# Fitting an antibody Fv to a YgjP-like metallopeptidase

A surface that mixes aromatic rings with lysines poses a chemical problem: a binder must cover its nonpolar parts while leaving each charged or polar group with either water or a partner. Our site, on a YgjP-like metallopeptidase domain-containing protein from Bacillota, is such a surface, formed mostly by loops and a helix.

Target sequence: MVCMREYNKERLRKAIELWYREEGVRIIKDRVEHYLKFYPVKPRSIKVKEQKRRWGSCTYYNDLLFNWRCIMAPLKVVDYIVVHEMTHMVHKDHSKNYWNFVSKIIPNYKEQKMWLKENGIIMDI

Starting Fv: VH: EVQLVESGGGLVQPGGSLRLSCAASGYTFSSYVIHWVRQAPGKGLEWVGYNYAPIDYTNYNEKFKGRFTISSDKSKNTAYLQMNSLRAEDTAVYYCSRQDYNGSLAYWGQGTLVTVSS VL: DIQMTQSPSSLSASVGDRVTITCRASQAIYRKLAWYQQKPGKAPKLLIYSASSLQTGVPSRFSGSGSGTDFTLTISSLQPEDFATYYCQEIYSDPWTFGQGTKVEIK

A model of the two together, with the target as the first chain:
């Protein structure tokens, strides 16, 4: 049985989620634009959506997809997520070559990777 | 117009060293990957490696690891291939080529011949 | 490493013939394939990128097709200037690999 207080709490949660989604689109696209200059190839599309179990992905056609929830992390971690997916436009797996490329852009990427490992579960509404 | 001009080829003895240069003009050098590709006489094309100058990123064909070094100098718009411990099988024409955004090699230099012989 | 196998290694043809060259990748490379033409003493020339896209300035008699592992370069009506060696190349992953080449000769 849903009472009026629980109904209003759920409406507030949905409004907060919408705000995060809108801010997520703006912030993530701005960071992608910032990092474009470090890549010898271009993305075909950039999308921000709800994703389960992933902060982002890159298709074989260089379509970039990001989880809007990643903006709950510090900006340096958002940048790491952005670079992580953009580097898949150059290297399709997490080989030594992939991480060497990442390190040329974010030399301390291991700090952001560890932050996500330790804090990723709390990035929810 | 995009131009790539290789230089530095010549005759060298086995065990010797040689540095090839690829002078680039007609485009923003630091925006594109430069590849090195070689072709032994009468043989096919073989990828050597590349340098991406904006982040000083290099990658090599494992066959040449430890003997060849690829680099660039943005102030001179020039890519380099340093070849050490040269062997007779390294005799080839060496090309530099610029990668387009689609990943293909659309622009090539004329090549420079390296001959490794006693 | 990806292996690129071209067929045939060589062929003889007459002006006006339809010529087909195939290239097979040892694993899926999707559409990350380019075709080059090379004449003796010259640098390679890009013909086709992204499996089927014609490079600017390349005659429309050249076409490419395929995706995944199997690719084809077709010359619809062979011209005298088309006698050359043709190479495919995967541009999918390091190390970058060329096919062994296909020599197209006058019959």
């Amino acid at each position: 049985m849903v009472c009026m207080r629980e109904y209003n709490k759920e409406r507030l949660r949905k409004a907060i989620e919408l705000w995060y989604r809108e801010e997520g689109v703006r912030i993530i696209k701005d960071r992608v634009e910032h990092y474009l200059k470090f890549y010898p190839v271009k993305p075909r599309s950039i999308k921000v959506k709800e994703q389960k179990r992933r902060w982002g992905s890159c298709t074989y056609y260089n379509d970039l997809l990001f989880n809007w929830r990643c903006i709950m992390a510090p900006l340096k971690v958002v940048d790491y997520i952005v670079v992580h997916e953009m580097t898949h436009m150059v290297h399709k797996d997490h080989s030594k070559n992939y991480w060497n490329f990442v390190s040329k852009i974010i030399p301390n990427y291991k700090e952001q990777k560890m932050w996500l490992k330790e804090n990723g579960i709390i990035m929810d509404i | 117009e995009v131009q790539l001009v290789e230089s530095g080829g010549g005759l060298v003895q086995p065990g010797g060293s040689l540095r090839l240069s690829c002078a680039a003009s007609g485009y923003t050098f630091s925006s594109y990957v430069i590849h090195w590709v070689r072709q032994a006489p009468g043989k096919g094309l073989e990828w050597v490696g590349y340098n991406y100058a904006p982040i000083d990123y290099t990658n090599y064909n494992e066959k040449f690891k430890g003997r060849f070094t690829i680099s660039s100098d943005k102030s001179k718009n020039t890519a380099y291939l340093q070849m050490n411990s040269l062997r007779a099988e390294d005799t080839a024409v060496y090309y530099c080529s610029r990668q387009d955004y689609n990943g293909s090699l659309a622009y090539w230099g004329q090549g420079t011949l390296v001959t490794v012989s006693s | 490493d990806i292996q690129m196998t071209q067929s045939p290694s060589s062929l003889s043809a007459s002006v006006g013939d339809r010529v087909t060259i195939t290239c097979r990748a040892s694993q899926a490379i999707y559409r990350k394939l380019a075709w080059y033409q090379q004449k003796p003493g010259k640098a390679p020339k890009l013909l086709i990128y992204s499996a089927s896209s014609l490079q600017t300035g390349v005659p429309s008699r050249f076409s490419g097709s395929g995706s995944g592992t199997d690719f084809t370069l077709t010359i619809s009506s062979l011209q005298p200037e088309d006698f050359a060696t043709y190479y495919c190349q995967e541009i999918y992953s390091d190390p970058w690999t060329f096919g062994q080449g296909t020599k197209v000769e006058i019959k």

No binding has been measured here; all structures and outcomes are computed predictions. Binder residues are labelled VH or VL, and numbering runs sequentially along each chain. Each candidate is built on the best design so far and compared with it.

## 1. VL Y30D

VL Y30, in CDR-L1, rests against target Y60, and this candidate replaces it with aspartate. In a word, the prediction is worse. The short carboxylate hardly reaches target Y60, so the loss of ring packing is the likely cost. The tyrosine stays.

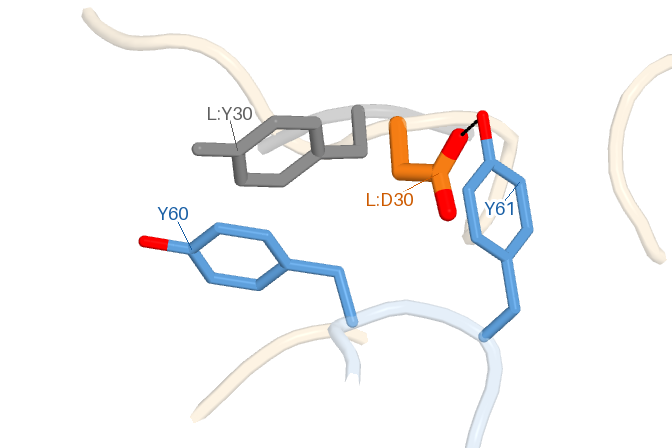
VL Y30D beside target Y60 and Y61, with the old side chain in gray, the new one in orange and target residues in blue. Dashes in these pictures mark polar contacts in a single prediction; the discussion ignores those that don't recur across predictions.

## 2. VH Y101T

Threonine replaces VH Y101, a CDR-H3 residue lying against target P40 and K42. Carrying this edit, the binder forms a predicted interaction that roughly matches that of the starting design. Threonine only grazes target P40, V41 and K42, which suggests that the ring's packing contributes little. The edit is not kept.

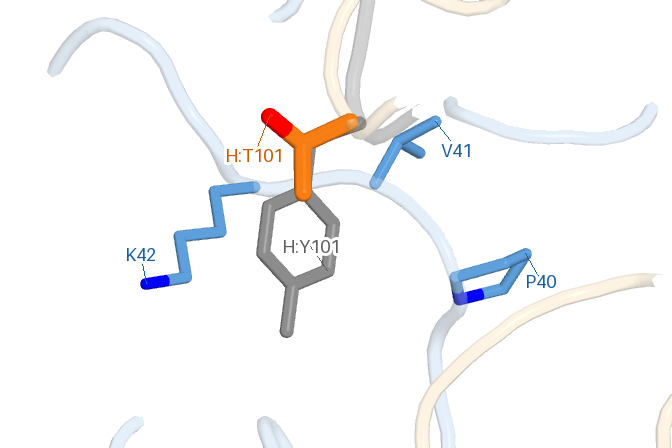
VH Y101T with target P40, V41 and K42.

## 3. VH Y52Q

VH Y52, in CDR-H2, covers target F38, Y39 and P40 and hydrogen-bonds to the backbone of target Y39. The binder bearing glutamine here is predicted to fall far short of the starting design. No reliable pose emerges, so its contacts cannot be described. Glutamine can still form hydrogen bonds, but probably cannot stand in for a broad, flat ring. The edit is dropped.

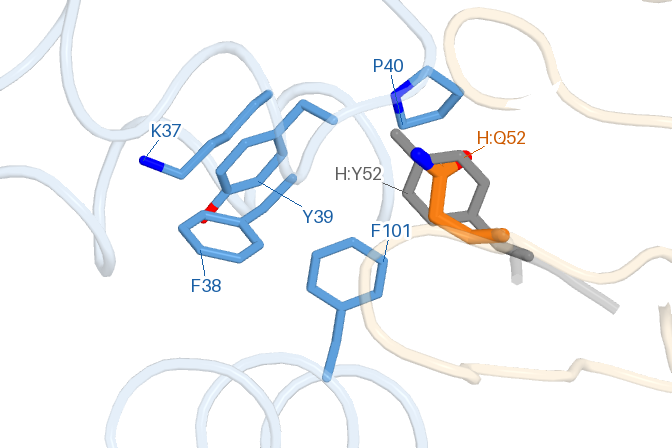
VH Y52Q with target K37 to P40 and F101.

## 4. VH V33A

VH V33, in CDR-H1, presses on target P40. Following its change to alanine, the binder is expected to hold the target more tightly.

Alanine scarcely meets target P40, and VH Y101 also stops packing there. Hydrogen bonds appear elsewhere, however: from VH Y52 to the backbone of target K37, between the backbones of VH Y101 and target K42, and between VL D94 and target N97. The smaller side chain may let the surrounding loops settle more favorably. VH V33A is carried forward.

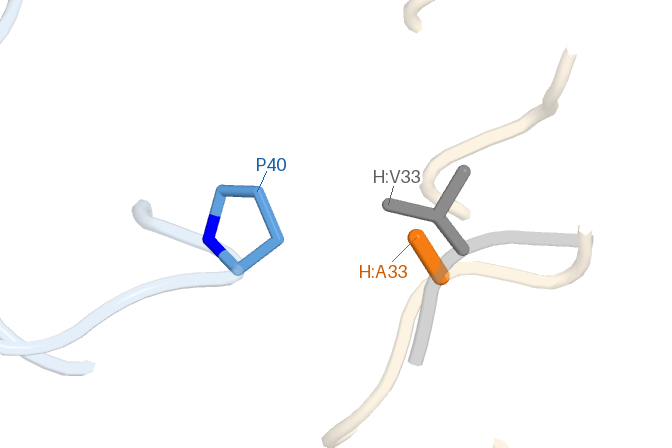
VH V33A next to target P40.

## 5. VH P54T

VH P54, in CDR-H2, just brushes target K37 and now becomes threonine. Set against the best design so far, the computed result is about equivalent. Threonine gains packing against target F38, but apparently this brings little net benefit. Proline remains in place.

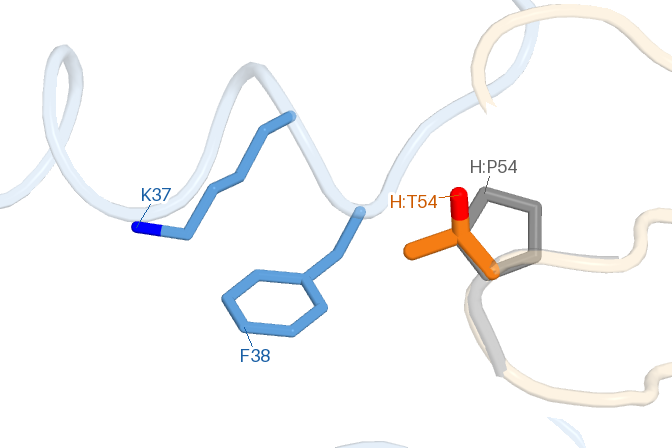
VH P54T with target K37 and F38.

## 6. VH Y52F

This edit removes the hydroxyl of VH Y52, a residue that now bonds to the backbones of target K37 and Y39 while covering target F38, Y39 and P40. Carrying phenylalanine, the binder is improved in predicted binding over the best design so far.

The ring keeps its packing partners, and the hydrogen bonds vanish. A hydroxyl must shed water to enter an interface, and these bonds may not have repaid that cost. VH Y52F joins VH V33A.

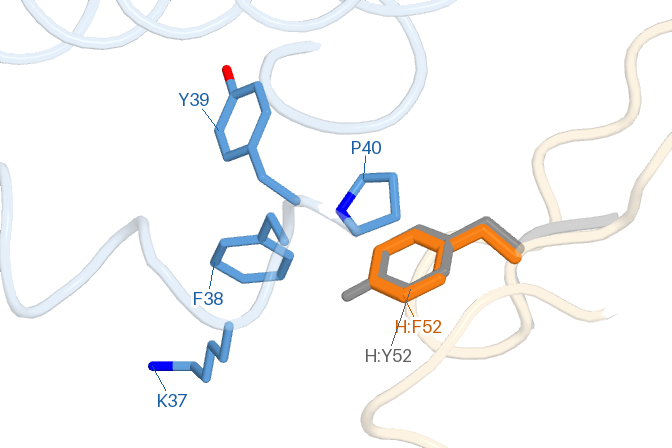
VH Y52F against target K37, F38, Y39 and P40.

## 7. VH F52M

Methionine takes the place of the VH F52 ring on target F38, Y39 and P40. The prediction is quickly summed up: far worse.

Methionine touches the same residues, but contacts shift around it. VH P54 meets target F38 and VL S93 meets target K92, while VL R31 leaves target Y61, and the hydrogen bonds of VL K32 to target N62 and VL D94 to target N97 disappear. A rigid ring seems to seat the Fv in a way that a flexible nonpolar chain cannot. Phenylalanine stays.

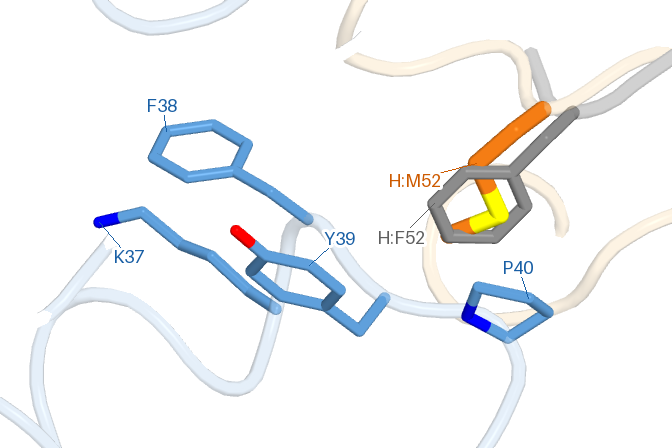
VH F52M with target residues K37 to P40.

## 8. VH I55E/D100M

VH I55 nestles among target F38, F101, K104 and I105, whereas VH D100 only skims target P40 and V41. Carrying glutamate and methionine at these respective positions, the binder forms a far weaker predicted interaction than the best design so far.

The variant cannot be placed with confidence. Putting a carboxylate into a largely hydrophobic patch is a plausible cause, although neither edit is tested alone. Both are discarded.

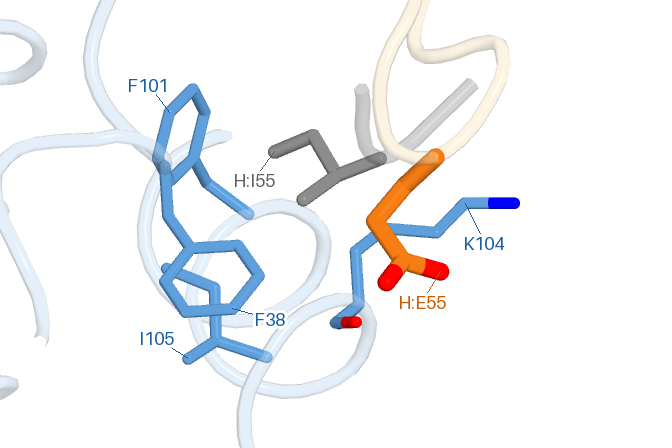
VH I55E, laid onto the earlier design's pose, with target F38, F101, K104 and I105.

## 9. VH F52Y/VL D94T

This candidate restores the hydroxyl to VH F52, on target F38, Y39 and P40, and puts threonine at VL D94, the CDR-L3 hydrogen-bond partner of target N97. The binder bearing both edits is predicted to underperform the best design so far.

Tyrosine regains its bonds to the backbones of target K37 and Y39, while threonine makes no lasting contact. Candidate 6 suggests that the tyrosine could account for the decline, leaving the share of VL D94T unknown. Neither edit is kept.

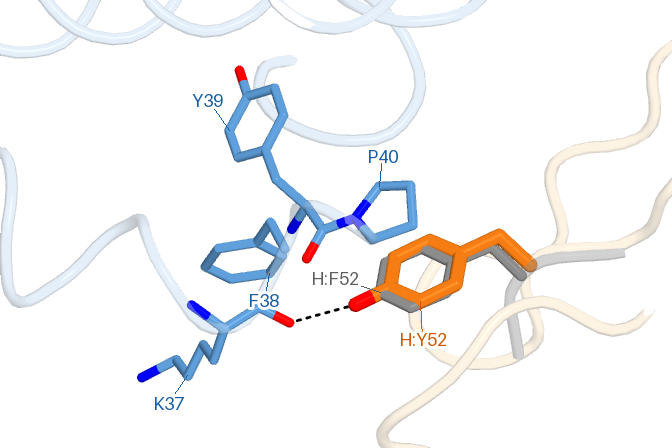
VH F52Y beside target K37, F38, Y39 and P40.

## 10. VH Y57F

VH Y57, in CDR-H2, hydrogen-bonds to target H91 and the backbone of target N97, and leans on target N100 and F101. Following its change to phenylalanine, the binder is expected to bind less tightly.

The ring lies against target H91, N100 and F101, but its hydrogen bonds are gone, as are those of VL K32 to target N62 and VL D94 to target N97. Unlike the hydroxyl at VH position 52, this one appears to earn its place, and it is retained.

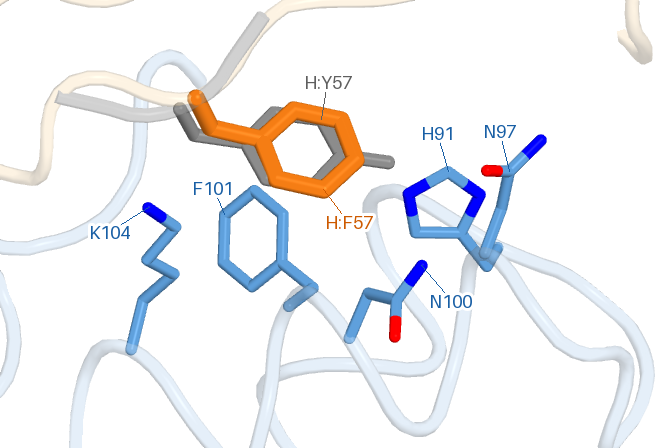
VH Y57F with target H91, N97, N100, F101 and K104.

## 11. VH D56K

Lysine reverses the charge of VH D56, which makes glancing contact with target K104. Compared with the best design so far, the computed result is worse. The new side chain has equally little contact, so packing does not explain the decline, though repulsion between the lysines might. Aspartate stays.

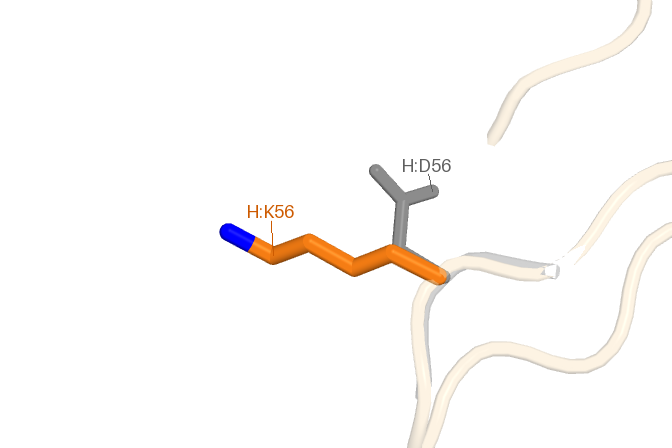
VH D56K, with no target residue close enough to be drawn.

## 12. VH Y101L

VH Y101 now lies against target K42 and shares a backbone-to-backbone hydrogen bond with it. Carrying leucine here, the binder is essentially unchanged in predicted binding.

Leucine keeps both interactions and reaches target P40. VH Q99 gains a bond to that proline's backbone, while VL D94 loses its bond to target N97. These changes may offset one another, or simply matter little. The edit is not adopted.

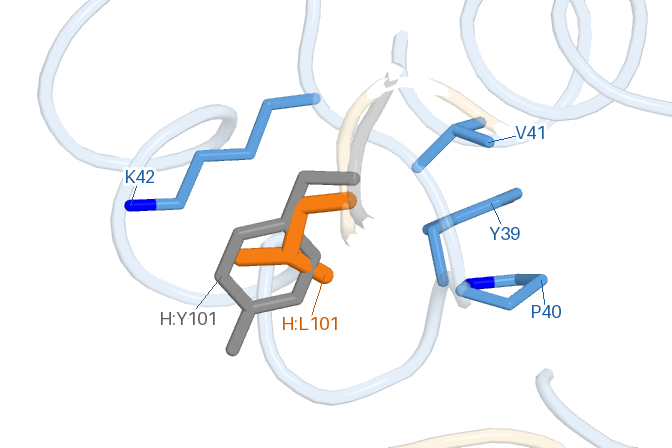
VH Y101L with target Y39, P40, V41 and K42.

## 13. VL I91Y

VL I91, in CDR-L3, has no persistent contact with the target. The binder bearing tyrosine here is predicted to perform much like the best design so far. The larger ring finds no steady partner either, which probably explains the result. Elsewhere, VL K32 gains a bond to the backbone of target Y60, and VL D94 loses its bond to target N97. Isoleucine remains.

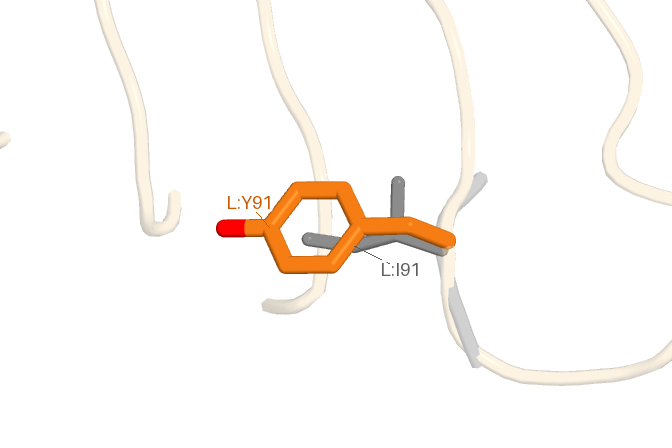
VL I91Y, with no target residue near enough to be shown.

## 14. VH Y101F

This candidate removes only the hydroxyl from VH Y101, the neighbor of target K42. Following the edit, the binder is expected to bind about as tightly as the best design so far. Both the packing and the backbone bond survive, as neither apparently needs the hydroxyl. Tyrosine is kept, though threonine, leucine and phenylalanine have each served about as well.

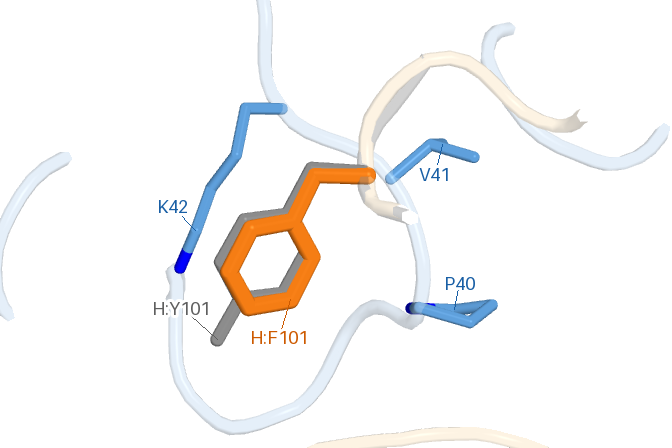
VH Y101F beside target P40, V41 and K42.

## 15. VL K32R

Arginine replaces VL K32, which hydrogen-bonds to target N62 and sits near the like charge of target K92. In a word, the predicted effect is neutral. Arginine keeps that bond and adds one to the backbone of target Y60, but remains a positive charge beside target K92. The added bond may merely replace one with water. The edit is set aside.

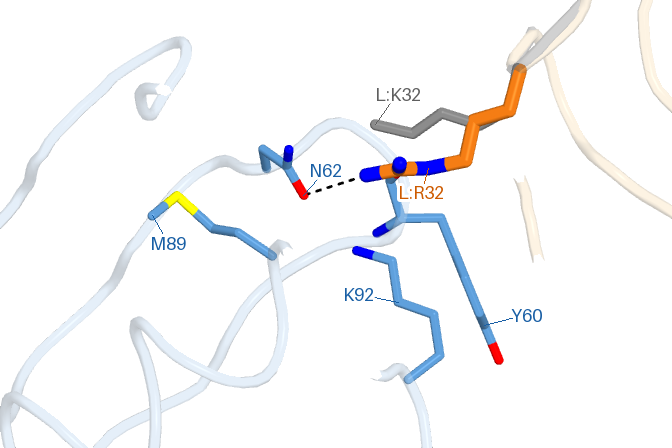
VL K32R with target Y60, N62, M89 and K92.

## 16. VH P54V/VL R31E

Valine replaces VH P54, at the fringe of target K37, and glutamate replaces VL R31, which rests on target Y61. Carrying both edits, the binder forms a stronger predicted interaction than the best design so far.

Valine lies against target F38, and glutamate keeps the contact with target Y61. VH Y57 gains packing on target K104 and VH Y101 on target P40, while VL K32 trades its bond to target N62 for one to the backbone of target Y60.

Valine may suit target F38 better than the more polar threonine, which reaches it without benefit, and glutamate may suit the lysine-rich site. Their contributions cannot be separated, and both edits are carried forward.

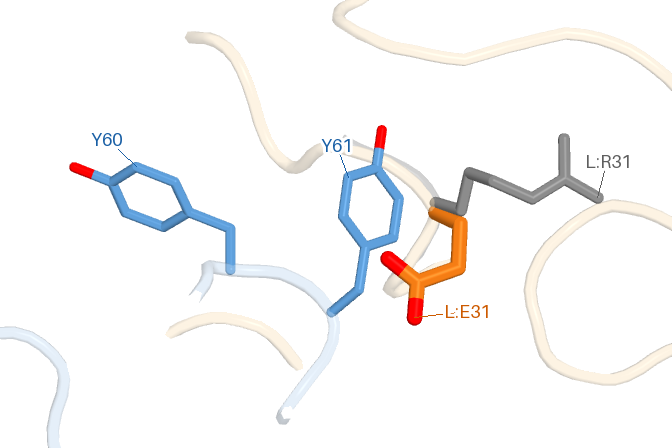
VL R31E with target Y60 and Y61.

## The resulting design

The best design overall is candidate 16, which carries VH V33A/Y52F/P54V and VL R31E. It is predicted to bind far better than the starting Fv, and its interface is modelled with confidence.

Final Fv: VH: EVQLVESGGGLVQPGGSLRLSCAASGYTFSSYAIHWVRQAPGKGLEWVGYNFAVIDYTNYNEKFKGRFTISSDKSKNTAYLQMNSLRAEDTAVYYCSRQDYNGSLAYWGQGTLVTVSS VL: DIQMTQSPSSLSASVGDRVTITCRASQAIYEKLAWYQQKPGKAPKLLIYSASSLQTGVPSRFSGSGSGTDFTLTISSLQPEDFATYYCQEIYSDPWTFGQGTKVEIK

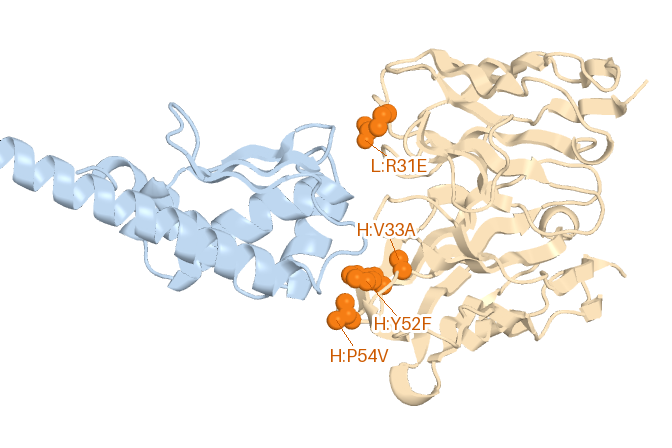
The whole final complex, with the target in pale blue, the binder in pale orange and side chains that differ from the start as orange spheres.

## What this target wants from a binder

The predictions favor an interface built around CDR-H2. VH position 52 calls for an aromatic ring over target F38, Y39 and P40, with phenylalanine preferred to tyrosine. VH position 57 calls for tyrosine, whose hydroxyl finds partners in target H91 and N97. Between them, nonpolar VH I55 and V54 cover target F38, with the isoleucine extending to target F101 and I105, although the support for both comes from paired edits.

Around this core, the predictions favor a small residue at VH position 33, aspartate over lysine at VH position 56, and the ring of VL Y30 against target Y60, which VL Y92 also touches. Glutamate fits at VL position 31, at least alongside VH V54. VH position 101 tolerates varied side chains, and the edits tried at VL positions 32 and 91 make little difference.

The changes to avoid are replacing the ring at VH position 52 with a flexible chain, removing the hydroxyl of VH Y57, exchanging VL Y30 for a short acid, placing a positive charge at VH position 56 and, probably, burying a charge at VH position 55. An added hydrogen bond is not enough in itself to improve predicted binding at this site.